# Mutating a nanobody against a thioesterase domain

The target was a thioesterase domain-containing protein from Alphaproteobacteria: MSSSDVPEGFVAQNLIDPFEKLVGPIFERDEDGQRVTAFRVDERHLGADGTHIHEGQMMAFADASLGCTAYWDNDHTPCVTLSVQASFLAFPKLGDLVECRARFTRKTRSVLFVEAHFTVAGEPVMTASSLWKVLGAK

The starting nanobody, numbered sequentially rather than by an antibody scheme, was: QVKLEESGGGLVQAGGSLRLSCAASGRTSSIYESGWFRQTPGKERELVAAINWGNGFAHYADSVKGRFTISRDNAKSTVYLQMNSLKPEDTAVYYCAAAKDGRYVDYWGPGTQVTVSS

The two are predicted to dock like this:
């Protein structure tokens, strides 16, 4: 089971930046109008015990996934991360498919507020909240 | 809107070279980064190379480092991929891609076939 195998119902995101090689691939699907993003935990993502995910991978995935909502679901408007806060509830392990469901809690002209829940097989593993600066806004 | 159009694909012998071009038209000032993806039948598109329009920073897939070079001509709104030392495994449809954010692809070209015969 390779991390590059696309899970049923998903497509791979086409990320252009070089960081994707370290943390992706990232998958996505539509769930009744809501974007669901995902990645599969593989050996590159593990912490020191060789079994459980490194927290840094979860943070990188959070930035990518909430950022995906901030950009794509805000009319493809360029933006940058101002902050990401996460609460770790459980730690995914090798082979797990981590899913993220994000939503706006508020949009303003210059700052976007996005929150998300992260699950493995429907069980909560992390929550996150984030702020995004809209580029070019005055 | 931005439109992307590739050219320069074709059939080449292993060890040979090709140069792909991608001309952008429309609101090209909104493009932050451009690049090339490739796809073989039954597989996902994979990033080959990308370049930042502002400073020219380029990055490459490991499989093409040292063989392919991406470059840009800001005046012509055109990105080039010089492909040297081609191998049969480089056979694919090559797609030009452009991003407004430098991360997510917003625009795709229709693709150009590159076939490397052994």
């Amino acid at each position: 089971m390779s991390s590059s195998d696309v899970p049923e119902g998903f497509v791979a995101q086409n990320l252009i930046d070089p960081f994707e090689k370290l943390v992706g691939p990232i998958f996505e699907r539509d769930e009744d109008g809501q974007r669901v993003t995902a990645f599969r935990v593989d050996e590159r993502h593990l912490g020191a015990d060789g079994t459980h995910i490194h927290e840094g991978q979860m943070m990188a995935f959070a930035d990518a996934s909430l950022g995906c909502t901030a950009y794509w679901d805000n009319d493809h408007t360029p933006c940058v991360t101002l902050s990401v806060q996460a609460s770790f509830l459980a730690f995914p392990k090798l082979g797990d498919l981590v899913e993220c469901r994000a939503r706006f809690t508020r949009k303003t002209r210059s700052v976007l507020f996005v929150e998300a829940h992260f699950t493995v097989a429907g069980e909560p593993v992390m929550t996150a909240s984030s702020l995004w600066k809209v580029l070019g806004a005055k | 809107q931005v439109k992307l159009e590739e050219s320069g694909g074709g059939l080449v012998q292993a060890g040979g070279s090709l140069r792909l071009s991608c001309a952008a038209s429309g609101r090209t000032s909104s493009i932050y980064e451009s690049g090339w993806f490739r796809q073989t039948p039954g597989k996902e598109r994979e990033l080959v190379a990308a370049i930042n329009w502002g400073n020219g920073f380029a990055h490459y897939a490991d499989s093409v480092k040292g063989r392919f070079t991406i470059s840009r001509d800001n005046a012509k709104s055109t990105v080039y991929l010089q492909m040297n030392s081609l191998k049969p495994e480089d056979t694919a449809v090559y797609y030009c891609a452009a991003a407004k954010d430098g991360r997510y692809v917003d625009y795709w070209g229709p693709g150009t076939q590159v076939t490397v015969s052994s």

Every structure and binding outcome described here came from computation, not from experiment.

## G102D

G102, in the binder's CDR3, only grazed target I16 and D17. Predicted binding under G102D was severely impaired relative to the starting design, which remained the incumbent. The candidate could not be placed reliably on the target. Aspartate may have been repelled by D17, or the loop may have needed glycine's flexibility.

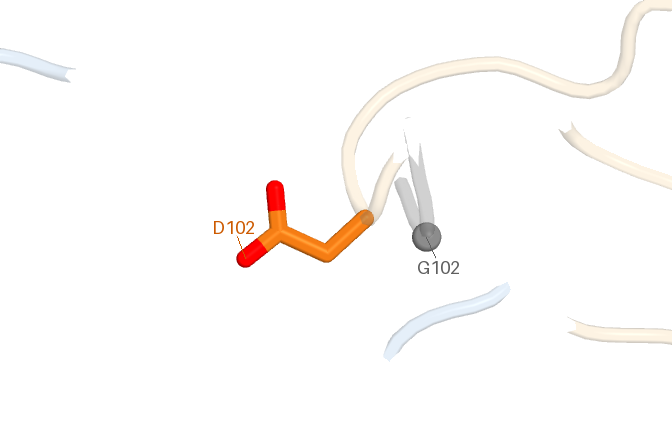
G102D, with no target residue near enough to draw; close-ups show old side chains in gray, new ones in orange and target residues in blue. The close-ups each come from a single predicted structure, whose polar contacts are dashed; the discussion ignores those that don't recur across predictions.

## V105Y

Binder V105, also in CDR3, rested against target N14. Following V105Y, the modelled complex showed greatly impaired binding. No dependable arrangement emerged, perhaps because an aromatic ring was too bulky for the space valine occupied.

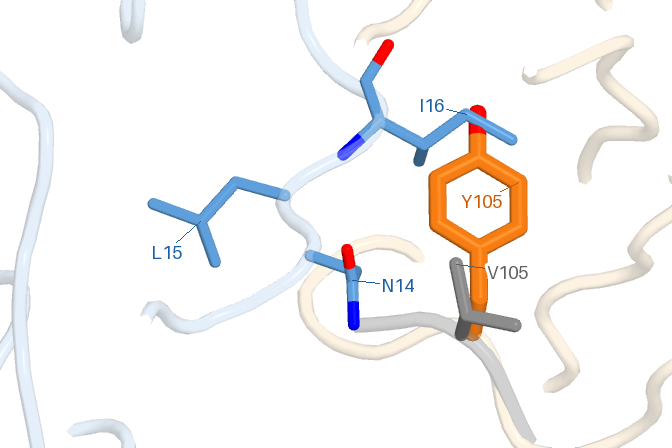
V105Y overlaid on the incumbent's pose, with target N14, L15 and I16.

## D101R

The binder's CDR3 residue D101 lay against target Y71. The candidate bearing D101R was predicted to engage the target far less tightly than the incumbent did. Its position on the target was uncertain. A long, charged arginine may have been hard to accommodate beside the tyrosine ring.

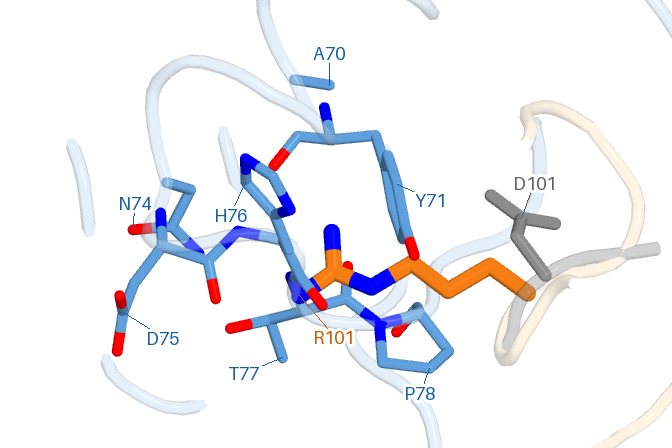
D101R overlaid on the incumbent's pose, with target residues including Y71, H76 and P78.

## V105R

This mutation put arginine in place of the binder valine touching target N14. Computed binding under V105R was sharply impaired, and no trustworthy pose was found. Tyrosine and arginine differ chemically but are both much larger than valine, suggesting that this position had little spare room.

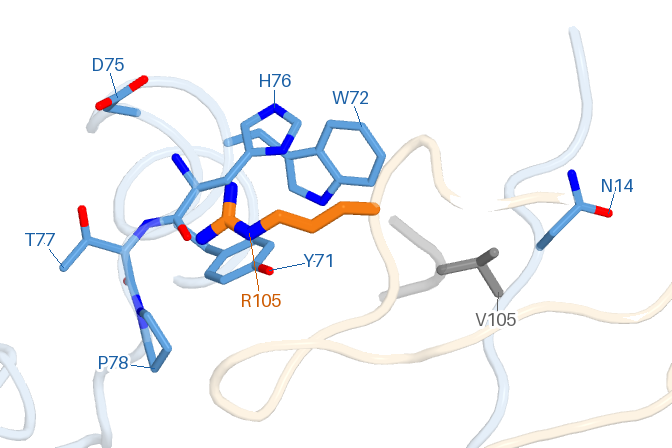
V105R overlaid on the incumbent's pose, with target residues including N14, Y71 and W72.

## D101S

Serine replaced the binder aspartate beside target Y71. Following D101S, the complex was predicted to show much weaker binding. The candidate had no well-defined placement. Removing the charge was evidently not enough to help, and serine may have offered too little surface to cover the ring.

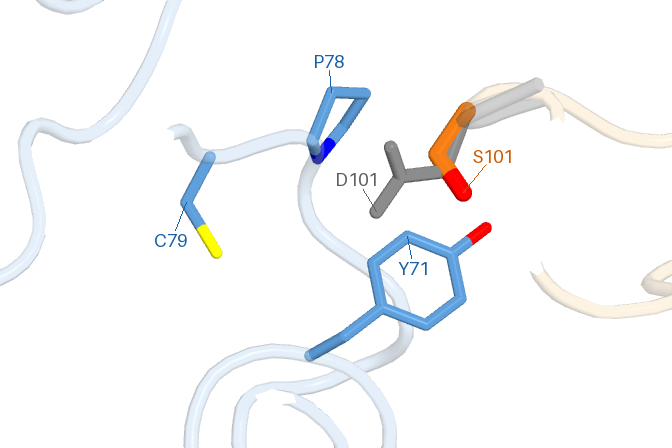
D101S with target Y71, P78 and C79.

## G35M

G35, in the binder's CDR1, made only glancing contact with target I16. The binder bearing G35M was expected to engage the target far less tightly than the incumbent did. Its pose was unresolved. Methionine can suit a hydrophobic neighbor, but here it may have filled the space that I16 itself needed.

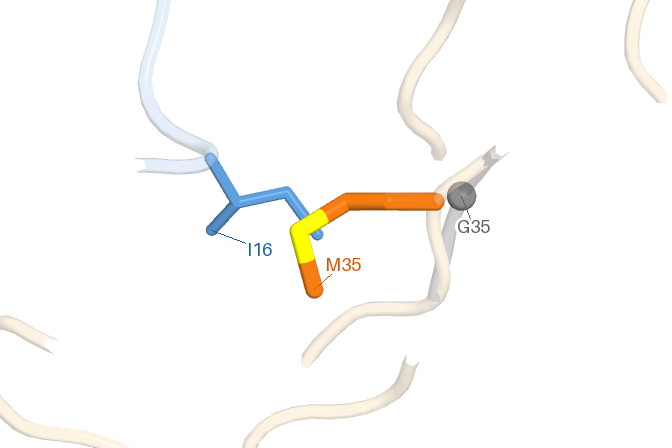
G35M overlaid on the incumbent's pose, with target I16.

## R103S

Binder R103, in CDR3, formed salt bridges with target D17 and D63, touched A64, and made a backbone-to-backbone hydrogen bond with I16. Predicted binding under R103S was heavily impaired, with no credible pose. Serine could in principle retain the backbone bond, so losing arginine's reach and positive charge was the likelier cause.

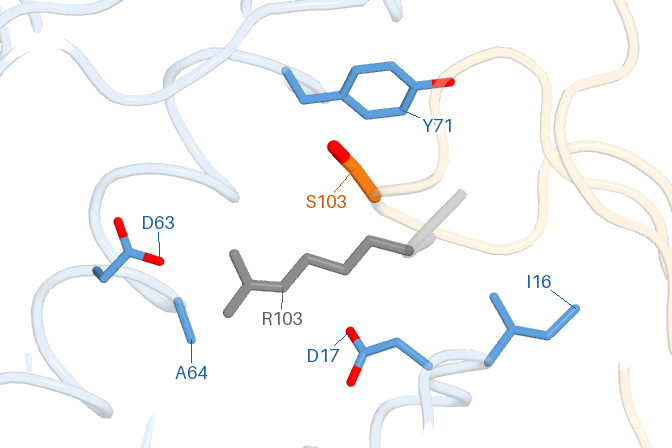
R103S overlaid on the incumbent's pose, with target I16, D17, D63, A64 and Y71.

## K100S

The binder's CDR3 lysine K100 hydrogen-bonded to the backbone of target H76 and leaned against H76 and P78. Following K100S, the computed complex showed drastically impaired binding. The candidate could not be positioned with confidence. Serine was probably too short to reach that target loop.

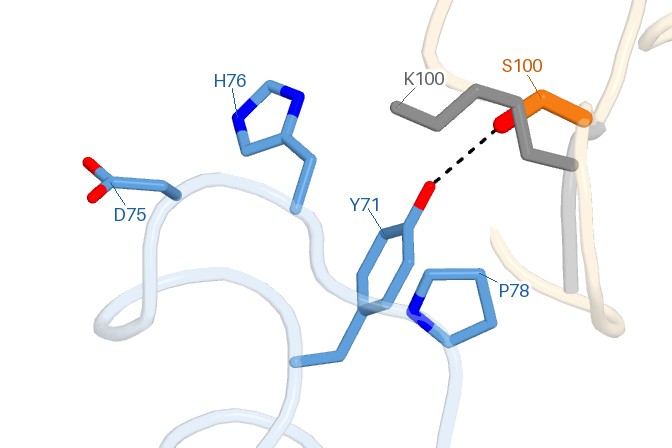
K100S with target Y71, D75, H76 and P78.

## R103Y

Tyrosine replaced the binder arginine that paired with target D17 and D63. The candidate bearing R103Y was predicted to hold the target much less tightly than the incumbent did, and no convincing complex formed in the model. A large neutral residue had served no better than a small one, suggesting that this acidic patch called for positive charge.

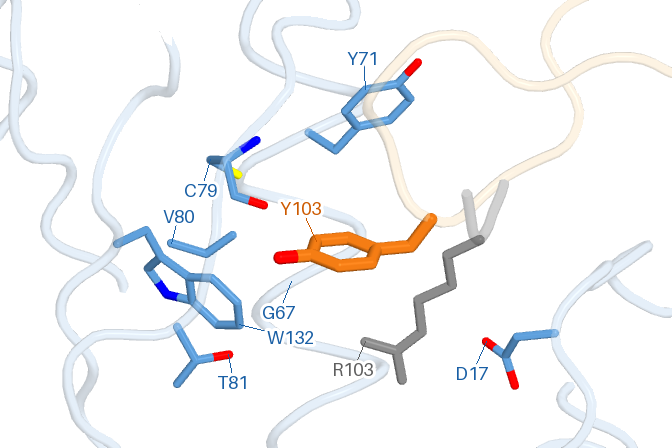
R103Y overlaid on the incumbent's pose, with target residues including D17, G67 and Y71.

## E33I

Binder E33, in CDR1, sat against target I16. Predicted binding under E33I was improved, and this candidate became the incumbent. Isoleucine kept the contact, while binder V105 switched from target N14 to I16. Exchanging a carboxylate for hydrocarbon probably gave I16 a better-matched neighbor and avoided the cost of shielding a charge from water.

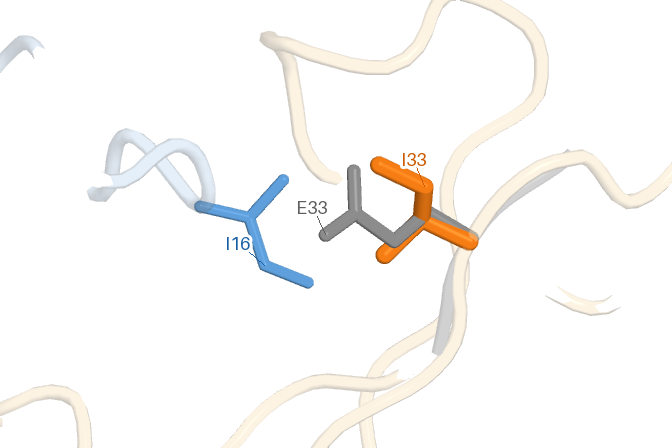
E33I with target I16.

## S34Y

S34, the next binder residue in CDR1, merely brushed target I16. Following S34Y on the E33I background, the modelled complex showed far weaker binding. No reliable pose remained. The slight original contact did not explain so large a loss, although tyrosine's bulk might have disturbed the nanobody's local structure.

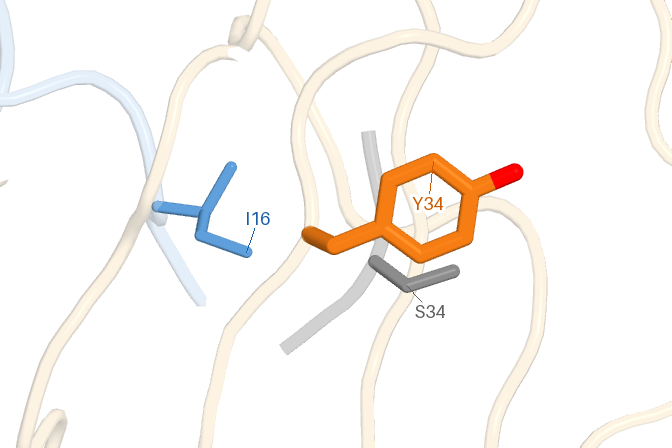
S34Y with target I16.

## D101L

Leucine replaced binder D101, the neighbor of target Y71. The binder bearing D101L was predicted to engage the target more tightly than the incumbent did, and took over, carrying both E33I and D101L.

Leucine contacted target P78 as well as Y71, and binder framework residue E44 gained a hydrogen bond to the backbone of target A12. The tyrosine and proline rings plausibly favored a medium-sized hydrophobic partner. That would also fit the results for arginine and serine, although both were tried before E33I.

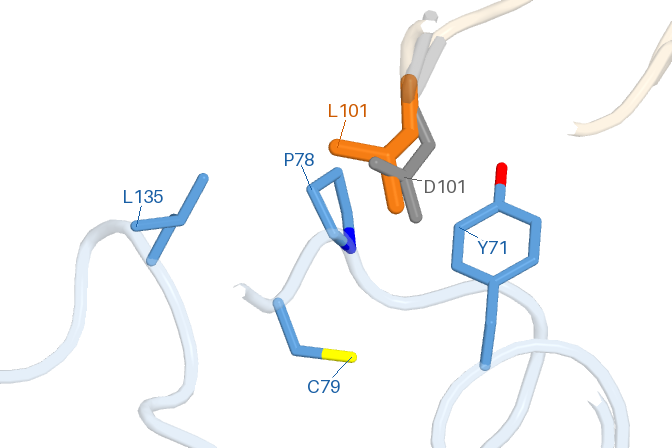
D101L with target Y71, P78, C79 and L135.

## K100D

In the incumbent, binder K100 still hydrogen-bonded to the backbone of target H76. Computed binding under K100D was severely impaired. Aspartate made no lasting target contact, and the pose shifted. Binder E44 lost its bond to target A12, and binder R103 lost a salt bridge it had by then formed with target E20. A short acid probably could not replace lysine as a donor to a backbone carbonyl.

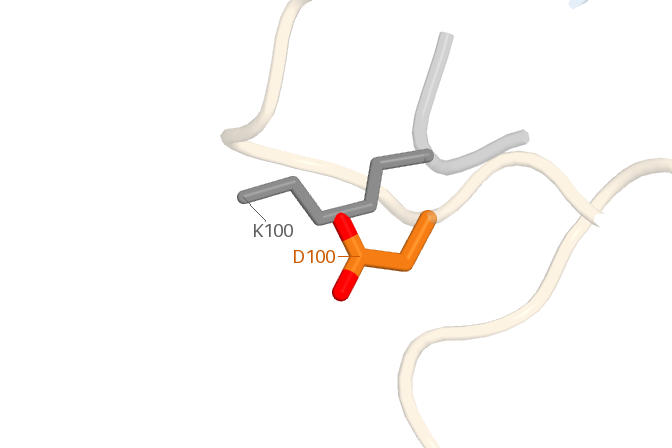
K100D with the previous binder overlaid on the new pose, and no target residue near enough to draw.

## Y104R

Binder Y104, in CDR3, nestled among target L15, C68, Y71 and W72 and hydrogen-bonded to the backbone of A64, G67 and C68. Following Y104R, the complex showed impaired binding in the prediction.

Arginine touched target Q13, L15, C68 and W72, but lost Y71 and those hydrogen bonds. Binder E44 also lost its bond to target A12. At target K21, both a salt bridge from binder D62 and an unfavorable approach by binder K65 disappeared. The largely hydrophobic pocket apparently preferred tyrosine, whose ring could fill it while its hydroxyl reached the helix backbone.

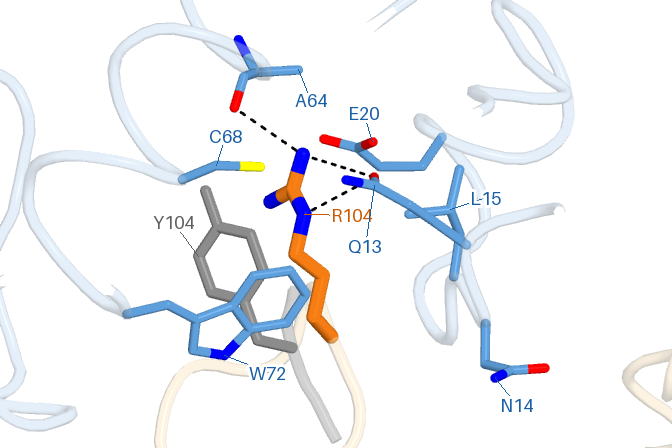
Y104R with target residues including Q13, L15, C68 and W72.

## K100R

Arginine replaced the binder lysine bonded to the backbone of target H76. The candidate bearing K100R was expected to engage the target less tightly than the incumbent did. Arginine retained the bond and added contact with target P78, but binder D106 lost its hydrogen bond to H76, and binder E44 its bond to target A12. The loss was milder than with serine or aspartate, suggesting that a long, positive donor mattered and that lysine's slimmer tip fitted better.

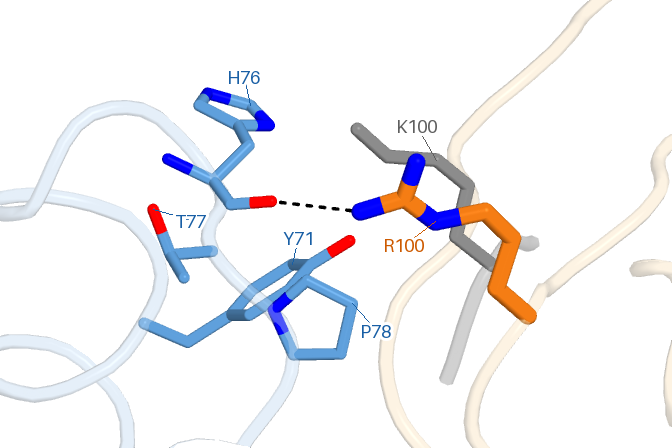
K100R with target Y71, H76, T77 and P78.

## A99S

A99, in the binder's CDR3, lay at the fringe of target I16. Predicted binding under A99S was improved, so the mutation joined E33I and D101L in a new incumbent. Serine's contact with I16 was just as marginal, and binder R103 stopped touching target A64. These contacts did not explain the gain; an effect on the loop's conformation was one possibility.

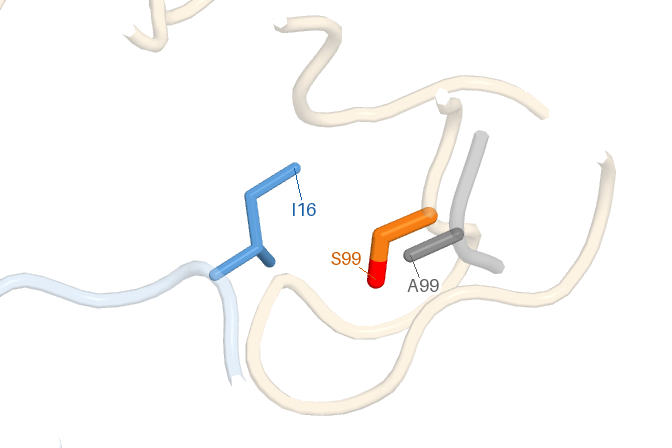
A99S with target I16.

## F57Y

Binder F57, in CDR2, only skimmed target P18. Following F57Y, the modelled complex showed essentially unchanged binding, and the incumbent was retained. Tyrosine touched P18 just as lightly, so its added hydroxyl probably had little to contribute at this edge of the interface.

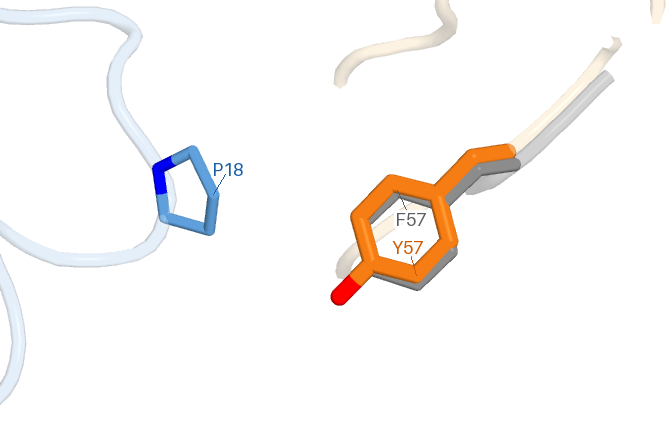
F57Y with target P18.

## The final design

The best design combined E33I, D101L and A99S. It was predicted to bind far better than the starting nanobody, although its modelled interface carried only moderate confidence.

Its sequence was: QVKLEESGGGLVQAGGSLRLSCAASGRTSSIYISGWFRQTPGKERELVAAINWGNGFAHYADSVKGRFTISRDNAKSTVYLQMNSLKPEDTAVYYCAASKLGRYVDYWGPGTQVTVSS

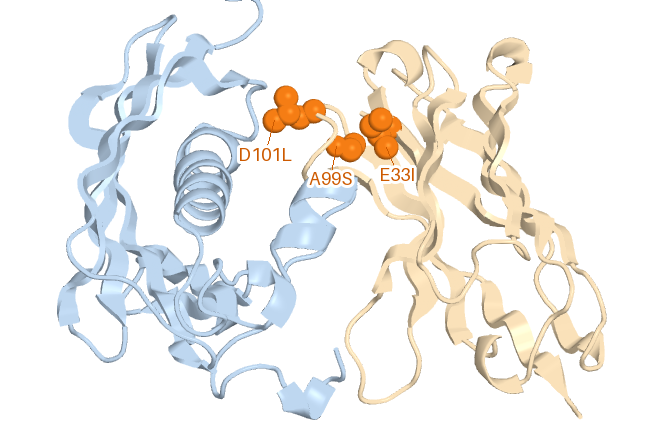
The whole final complex, with the target in pale blue, the binder in pale orange and the side chains changed from the start as orange spheres.

## What this target wanted from a binder

The predictions favored a largely hydrophobic surround for target I16, supplied by binder I33, F37, L47, A50 and V105, with binder H59 and R103 hydrogen-bonding to its backbone. Of these, F37, L47, A50 and H59 were never varied, so their roles rested on modelled contacts alone.

CDR3 carried much of the remaining interface. The predictions favored lysine at binder position 100 for the target's H76 backbone, and leucine at 101 against target Y71 and P78. They favored arginine at binder 103, which ended up paired with target E20 and D63, and tyrosine at 104 for the pocket lined by target L15, C68, Y71 and W72. Serine was preferred to alanine at binder 99 for unclear reasons, while either phenylalanine or tyrosine served at 57.

The predictions argued against bulky replacements at binder positions 34, 35 and 105, aspartate at 100 or 102, arginine at 101 or 104, and loss of the positive charge at 100 or 103. They favored added hydrophobicity where a binder acid had faced a nonpolar target surface, with the existing salt-bridging arginine left in place.